Sequence changes in a minibinder against the molybdopterin synthase sulfur carrier subunit

The target is the molybdopterin synthase sulfur carrier subunit from unclassified Betaproteobacteria.

Target sequence: MKVILRGTLTEGAPRQEFELPREGNMTREELLTSLSAQVPGLDRYLKAAARKGTPVAIMVVADGNWVHPGDSIRADAEVELCPPISGG

Starting binder sequence: SERDRKVSEVFRLLDELREYLDDSPEGRRMAINIDQLREIFERLVRSRRLTERFIKEMARFLLEAVESAKADGVIDAAKAESLIRRIERVIA

Computed backbone of the complex, before any changes:
Amino acid sequence: MKVILRGTLTEGAPRQEFELPREGNMTREELLTSLSAQVPGLDRYLKAAARKGTPVAIMVVADGNWVHPGDSIRADAEVELCPPISGG
Amino acid sequence: SERDRKVSEVFRLLDELREYLDDSPEGRRMAINIDQLREIFERLVRSRRLTERFIKEMARFLLEAVESAKADGVIDAAKAESLIRRIERVIA
Repeated sequence: MKVILRGTLTEGAPRQEFELPREGNMTREELLTSLSAQVPGLDRYLKAAARKGTPVAIMVVADGNWVHPGDSIRADAEVELCPPISGG
Repeated sequence: SERDRKVSEVFRLLDELREYLDDSPEGRRMAINIDQLREIFERLVRSRRLTERFIKEMARFLLEAVESAKADGVIDAAKAESLIRRIERVIA
């Protein structure tokens, strides 16, 4: 699985593109959690969403499809992550 | 069609939000994310995977953006309120 950070999610991250070795599908939530340790901007949004009890507001696009909360992503997908529009 | 009109309105509203942002560091960061979002929305629309649900989700994402811009003070409050009312009509 190839993951590409978009917009201001790149800030503080070690790289813009990540390779996640994967043998099976993963959910949207599993993907975001697995990257959170390496992407400070993503971790911040996940923590905020957990405090609110709502799905995290990151846009996830896999192979040209908008991935909604609870959806699965193919192990060989090319995934883009885009933050919500915010100044902070 | 009704869906085409709503999509066009979402893109107009996105472009207006971009235009109204001030030149602060916060405004510039929002502009970066708006430009990225616009590119992604364009690709999704070109794939013709439009549903009423998808259009409303685009509009809700934009609504949160305008509310954030207003809260951060990077957009005139009256302009923000005008955008919010128009976005809410798309969602309704």

All structures and outcomes described here are computed rather than measured, and real binding may differ.

Step 1. Modelling of N33Q/Q36F/F61Y against the target places it below the starting design, which remains the reference, the best design so far. In binder helix 2, Asn33 hydrogen bonds to the side chain and backbone of target Thr8 and rests against Ile85. The longer Gln33 keeps Ile85 but gives up Thr8, bonding to the backbone of target Ser86 instead. Phe36 lies on target Gly7, whereas Gln36 meets Arg6 and Cys82. In helix 3, Tyr61 keeps target Met59, trades Pro84 for Trp66 and Ile85, and bonds to the backbone of Pro83. Binder Arg29 also loses target Thr8 and its salt bridge to Glu11. The loosened hold around Thr8 may outweigh the new contacts, although no single change can be blamed.

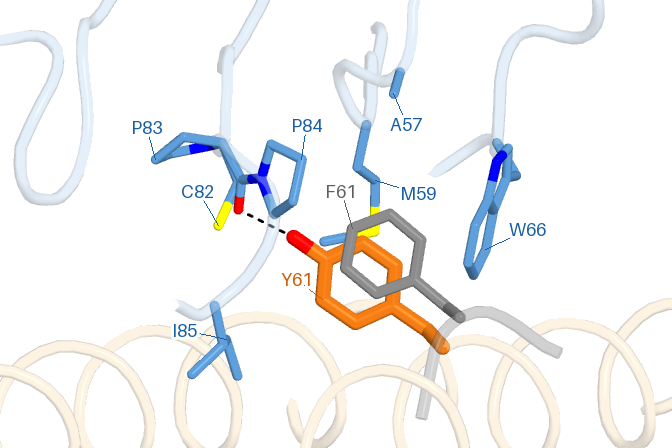
The F61Y change near target Met59, Trp66, Pro83, Pro84 and Ile85, with the old side chain in gray, the new one in orange and target residues in blue. Each close-up shows one of several predicted models, with close polar atoms joined by dashes; the text counts only contacts that most of the models share.

Step 2. Swapping in E57L is predicted to leave the binder about as good as before, and the reference stands. Glu57, in helix 3, lies against target Trp66 and His68, while leucine touches only Trp66. Elsewhere, binder Ile32 picks up target Thr8. The carboxylate therefore seems dispensable, and a more hydrophobic side chain beside the tryptophan brings no evident advantage.

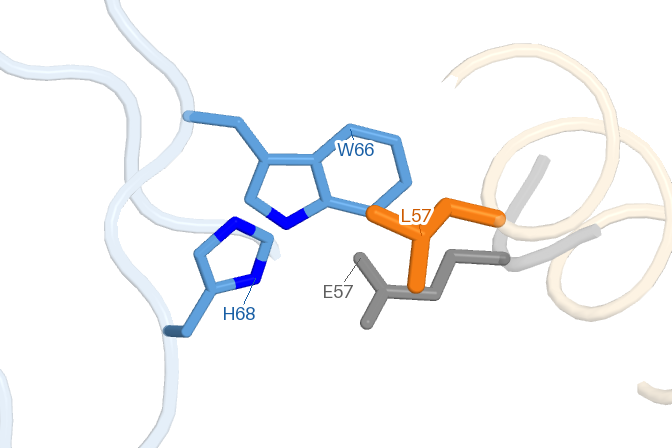
The E57L change beside target Trp66 and His68.

Step 3. The R29H/R43Y/F54L variant is expected to lose affinity for the target and is set aside. His29, in helix 2, still touches target Thr8 but lacks the arginine's salt bridge to Glu11 and its hydrogen bond to the Gly87 backbone. Arg43, in the same helix, pairs with target Glu80 while sitting near the like charge of Arg6; tyrosine removes both interactions and rests on target Gly64. Leu54, in helix 3, only grazes target Trp66, against which the phenylalanine lies. Binder Gln36 gains a hydrogen bond to target Arg6 and leaves Cys82. Lost charge pairing and thinner packing are both plausible causes, and this step cannot separate them.

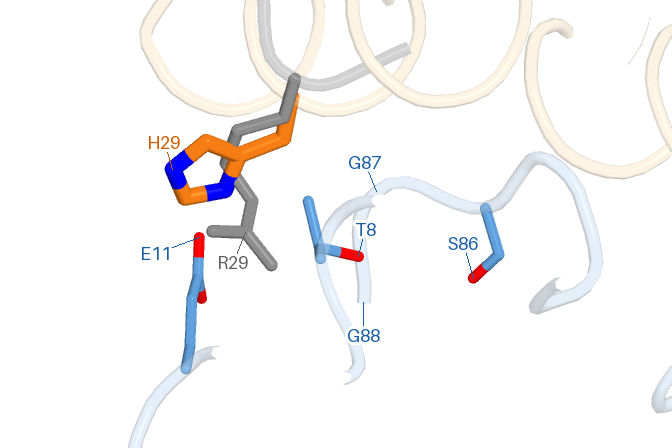
The R29H change with target Thr8, Glu11 and Gly87.

Step 4. In the M30H/Q36E/F61R variant, predicted recognition of the target is far poorer than in the reference, which is kept. No reliable bound arrangement emerges, so only the old contacts can be described. Binder Met30, in helix 2, covers target Ile85, Ser86 and Gly87, Gln36 meets Arg6 and Cys82, and Phe61 sits on Met59 and Pro84. Polar or charged groups are costly to bury against such largely nonpolar surfaces, which may account for the result.

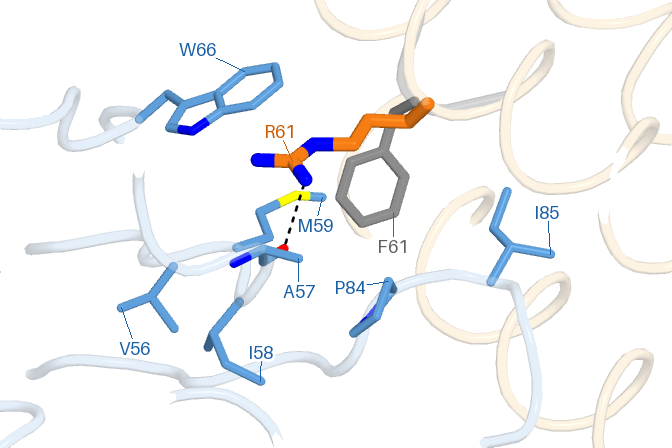
The F61R change with target Met59, Trp66, Pro84 and Ile85.

Step 5. F54E greatly improves predicted binding, and this variant becomes the reference. Phe54, in helix 3, contacts only target Trp66. Glutamate keeps that contact and also reaches target His68, both packing against it and forming a hydrogen bond. Its methylene groups can lie along the tryptophan ring while its carboxylate accepts a bond from the histidine, a pairing unavailable to phenylalanine or leucine and the likely source of the gain. Elsewhere, binder Ile32 gains target Thr8 and binder Leu37 gains Cys82, while binder Arg29 and Met30 release Gly87 and binder Arg53 releases His68.

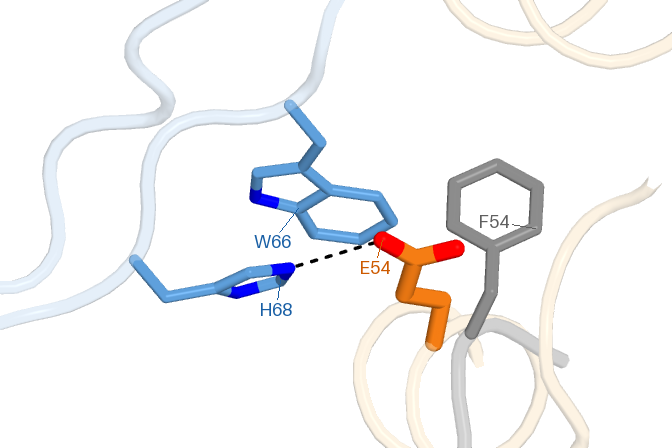
The F54E change beside target Trp66 and His68.

Step 6. With L13I/F61I/A65G, binding is expected to increase relative to the reference, and all three changes are carried forward alongside Glu54. Position 13, in helix 1, has no lasting target contact as either residue. In helix 3, Phe61 rests on target Met59, whereas the smaller Ile61 only brushes Trp66 and Ile85. Gly65 retains little of the alanine's contact with target Ile85. Binder Phe41 now lies on target Met59, and binder Leu44 leaves target Val61. Reduced bulk on helix 3 may let helix 2 settle differently, but the contacts do not clearly explain the gain, and it belongs to the three changes together.

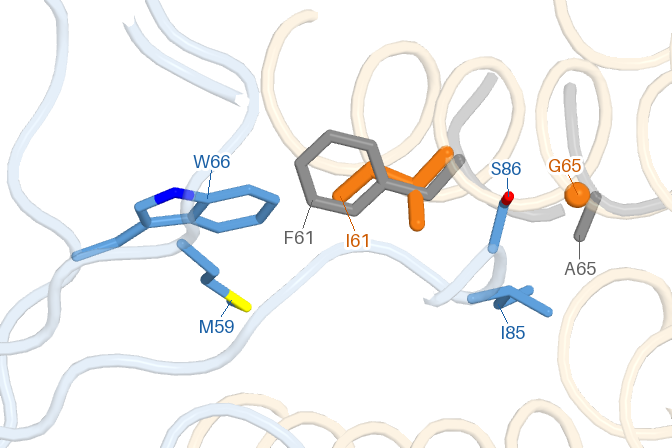
The F61I and A65G changes with target Met59, Trp66, Ile85 and Ser86.

Step 7. Modelling of I32T/E39D/R89A places it roughly level with the reference, so these changes are not retained. Thr32, in helix 2, lies on target Gly7 as the isoleucine does, suggesting that a smaller, more polar branched residue can serve there. Positions 39 (helix 2) and 89 (helix 4) make no persistent target contact before or after. Binder Gln36 loses its contact with target Gly7 at no apparent cost.

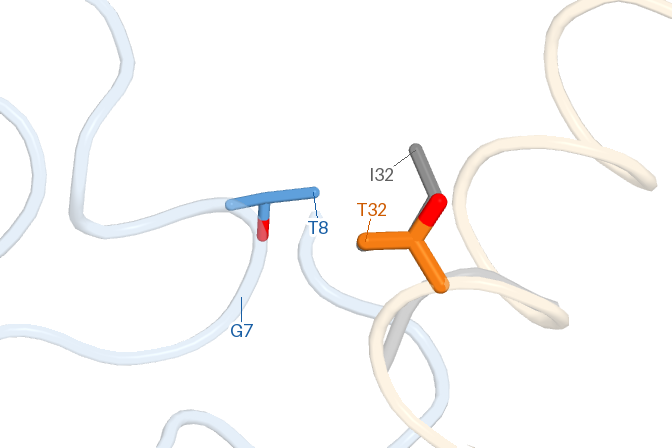
The I32T change next to target Gly7 and Thr8.

Step 8. Swapping in E39D alone should, by prediction, leave an equally good binder, and the reference is unchanged. Neither acid makes a stable contact with the target from this helix 2 position. Shortening the side chain while preserving its charge apparently matters little.

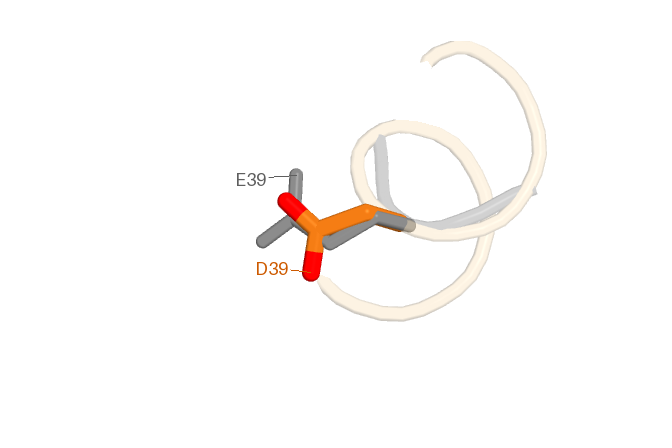
The E39D change, with no target residue close enough to be drawn.

Step 9. The I34T variant is predicted to keep about the affinity of the reference and does not replace it. Ile34, in helix 2, presses on target Ile85, which threonine scarcely reaches, and binder Gln36 gains target Cys82. Binder Leu17, Met30, Asn33 and Leu37 also surround Ile85, which may be why thinning this contact is tolerated.

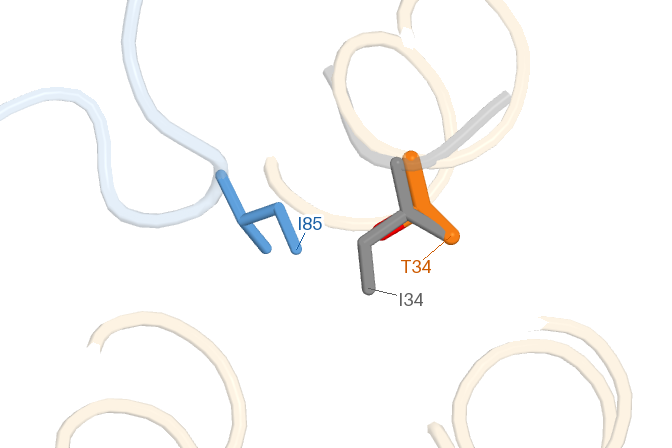
The I34T change beside target Ile85.

Step 10. In the Q36A/A78G/E88R variant, computed recognition of the target is about equal to that of the reference, which stays in place. Gln36 lies across target Arg6 and Gly7, while alanine makes only glancing contact with them and with Cys82. Binder positions 78 and 88, in helix 4, have no regular contact with the target in either form. The glutamine's packing thus appears to contribute little.

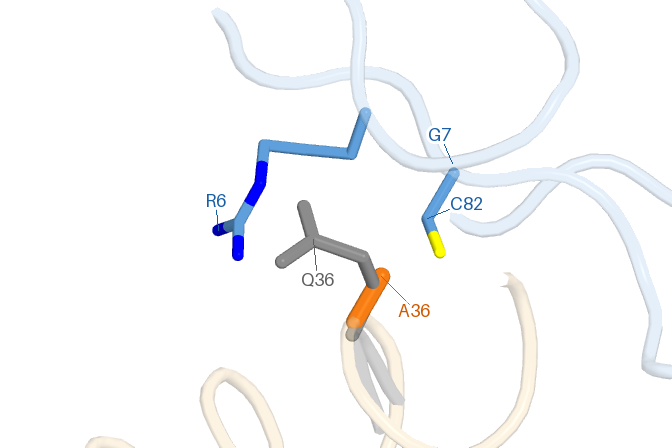
The Q36A change with target Arg6, Gly7 and Cys82.

Step 11. L17Y weakens predicted binding and is not kept. Leu17 reaches from helix 1 to target Ile85. Tyrosine preserves that contact and adds a hydrogen bond to the Ile85 backbone. Around it, binder Asn33, Ile61 and Ser68 gain target Pro83, Ile85 and Ser86, respectively, but binder Met30 loses Ile85 and binder Leu37 loses Met59. The larger ring may disturb the hydrophobic packing of helix 2 by more than its hydrogen bond repays.

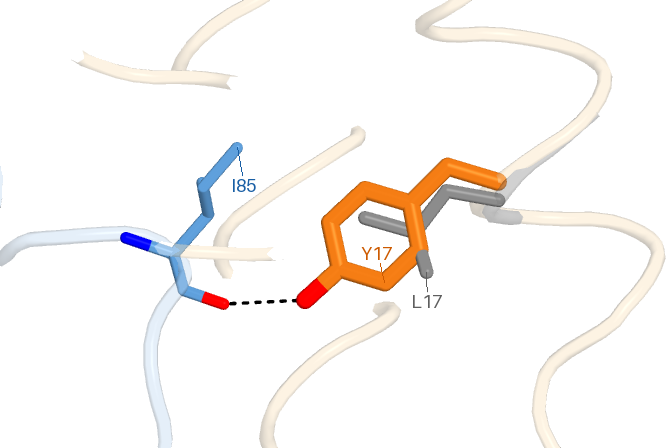
The L17Y change beside target Ile85.

Step 12. With P25R, binding is expected to stay about level with the reference, which is retained. Position 25, in helix 2, has no sustained target contact as proline or arginine. The added positive charge finds no partner on the target, consistent with the lack of effect.

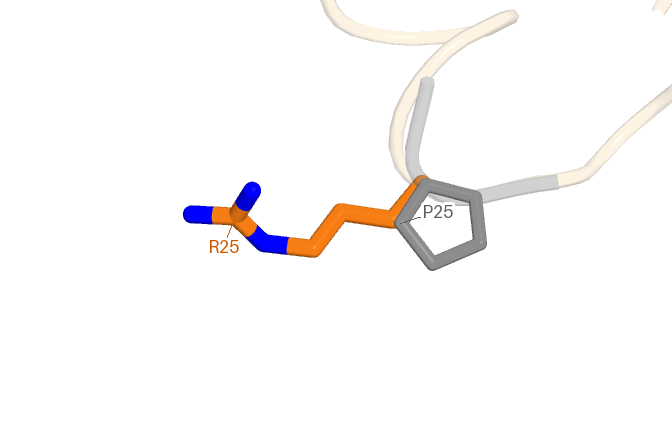
The P25R change, with no target residue near enough to be shown.

Step 13. Modelling of N33T/L37F/L44W, all in helix 2, places it far below the reference, and it is discarded. In the reference, Asn33 hydrogen bonds to the side chain of target Thr8 and to the backbones of Thr8 and Pro84. The shorter Thr33 makes none of these bonds and merely skims target Pro84, Ile85 and Ser86. Phe37 adds target Pro83 and Pro84 to the leucine's contacts with Met59, Cys82 and Ile85. Trp44 extends from target Trp66 to Met59 and Val61 and bonds to the Gly64 backbone. Binder Arg29 and Met30 gain target Gly87, but Arg29 loses Thr8 and Glu11, and binder Leu17 loses Ile85. As in step 1, broader aromatic contact accompanies a lost hold on Thr8. The missing asparagine, crowding by the rings, or both could be responsible.

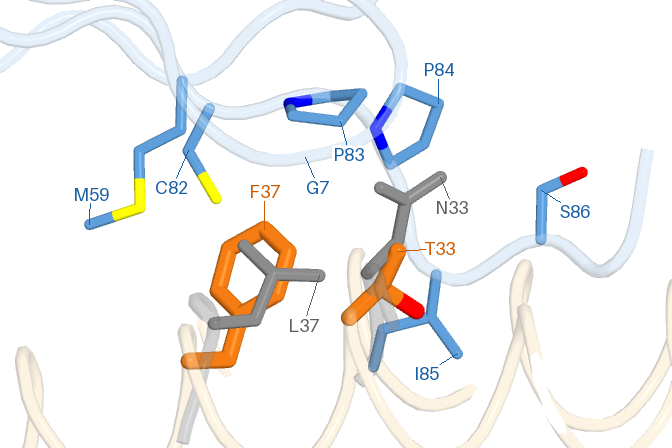
The L37F and N33T changes with target Met59, Cys82, Pro83, Pro84, Ile85 and Ser86.

Step 14. Swapping in N33F/Q36W/K70R is predicted to leave a much weaker binder, so the reference holds. The variant cannot be placed on the target with confidence. Phenylalanine cannot reproduce the side-chain hydrogen bonds of Asn33, and tryptophan adds considerable bulk where Gln36 lies against target Arg6 and Gly7. Lys70, in helix 3, has no consistent target contact in the reference, so the neighboring rings on helix 2 are the more probable cause.

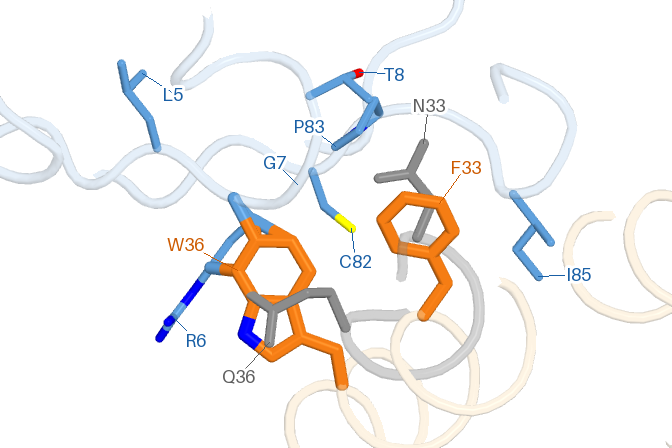
The N33F and Q36W changes with target Arg6, Gly7, Thr8, Cys82, Pro83 and Ile85.

Step 15. The R29P/I34V/L50V variant is expected to roughly match the affinity of the reference and is not adopted. Arg29 contacts target Thr8, pairs with Glu11 and bonds to the Gly87 backbone, but it also lies near the like charge of target Arg44. Proline gives up all of this except a faint touch on Thr8. Val34 maintains contact with target Ile85, and loop position 50 has no steady partner on the target before or after. Binder Phe41 shifts from target Met59 to Trp66, while binder Met58 gains Met59 and Ile61 gains Ile85. Relieved repulsion or this repacking may compensate. Either way, the Glu11 salt bridge appears dispensable, which cautions against blaming its loss alone in earlier steps.

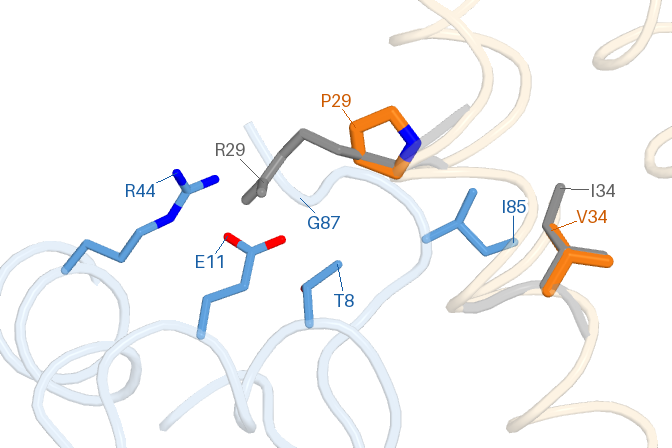
The R29P and I34V changes with target Thr8, Glu11, Arg44, Ile85 and Gly87.

Step 16. In the L17E/I40G/E57D variant, modelled recognition of the target is far poorer than in the reference, and the changes are dropped. Glu17 brings a charge to a hydrophobic site and hardly meets target Ile85. Ile40, in helix 2, covers target Met59 and Cys82; glycine loses both and may also destabilize the helix. Asp57 stays on target Trp66. New contacts of binder Leu44, Arg53 and Ile61 with target Val61, His68 and Ile85, respectively, do not make up the difference. The hydrophobic losses are the likeliest explanation, though neither is tested alone.

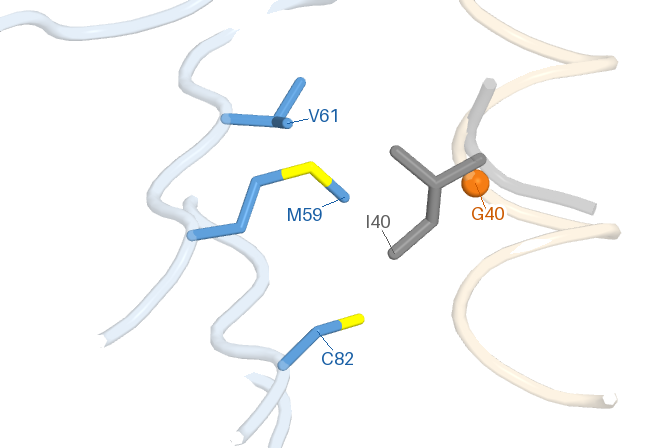
The I40G change with target Met59, Val61 and Cys82.

Step 17. Q36M/E57D/I61T is predicted to weaken binding, leaving the reference as it is. Met36 retains target Arg6 and Gly7 and extends to Cys82 and Pro83. Asp57 again keeps target Trp66, and Thr61 only brushes Ile85, losing the isoleucine's light touch on Trp66. Binder Glu39 gains a salt bridge to target Arg6, but binder Leu37 loses Met59 and Cys82. Methionine may intrude on the surface that Leu37 occupies, or the more polar threonine may support that region less well.

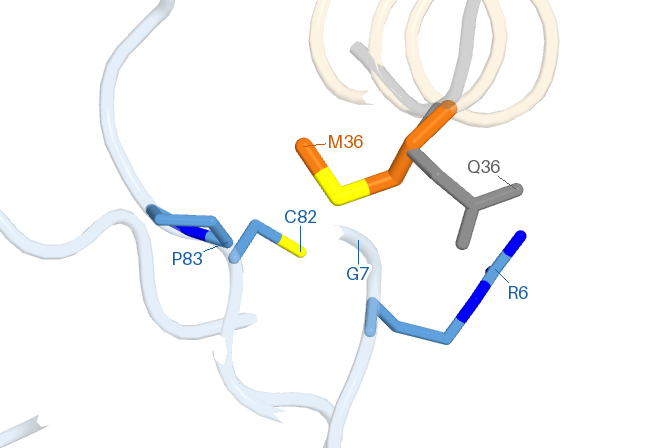
The Q36M change with target Arg6, Gly7, Cys82 and Pro83.

The best design overall is that of step 6, which carries L13I/F54E/F61I/A65G. It is predicted to bind far better than the starting design, and its interface is modelled with confidence.

Final binder sequence: SERDRKVSEVFRILDELREYLDDSPEGRRMAINIDQLREIFERLVRSRRLTEREIKEMARILLEGVESAKADGVIDAAKAESLIRRIERVIA

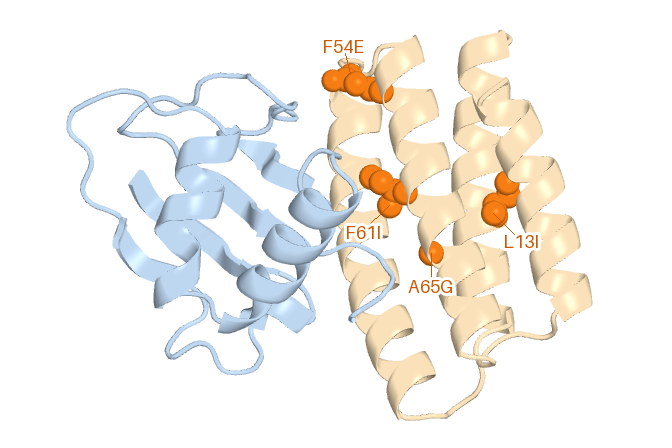
The whole final complex, with the target in pale blue, the binder in pale orange and the side chains that differ from the start as orange spheres.

The predictions favor a binder that lays helix 2 across the target's hydrophobic surface and secures it with well-placed hydrogen bonds. Binder Leu17, Met30, Ile34 and Leu37 enclose target Ile85; Leu37, Ile40 and Phe41 cover Met59, with the first two also on Cys82; and Leu44, Glu57 and Met58 meet Trp66. The best-supported polar choice is glutamate at binder position 54, which lies on target Trp66 and bonds to His68. Asparagine at 33, bonding to target Thr8 and Pro84, also appears worth keeping, since every variant replacing it fares worse, although always alongside other changes. Binder Arg43 supplies a salt bridge to target Glu80 whose value is not tested alone. Isoleucine at 61 and glycine at 65 are favored as a set with Ile13.

Binder positions 25, 29, 32, 34, 39 and 57 each tolerate at least one substitution, and position 36 accepts alanine, but none of these variants brings a predicted gain. The predictions argue against tyrosine at 17 and, less directly, against added bulk at 33, 36, 37 and 44, polar or charged residues at 17, 30 and 61, and removal of the side chain at 40. Additional contacts are no guarantee of improvement, particularly when they come at the expense of existing ones on target Thr8, Met59 or Ile85.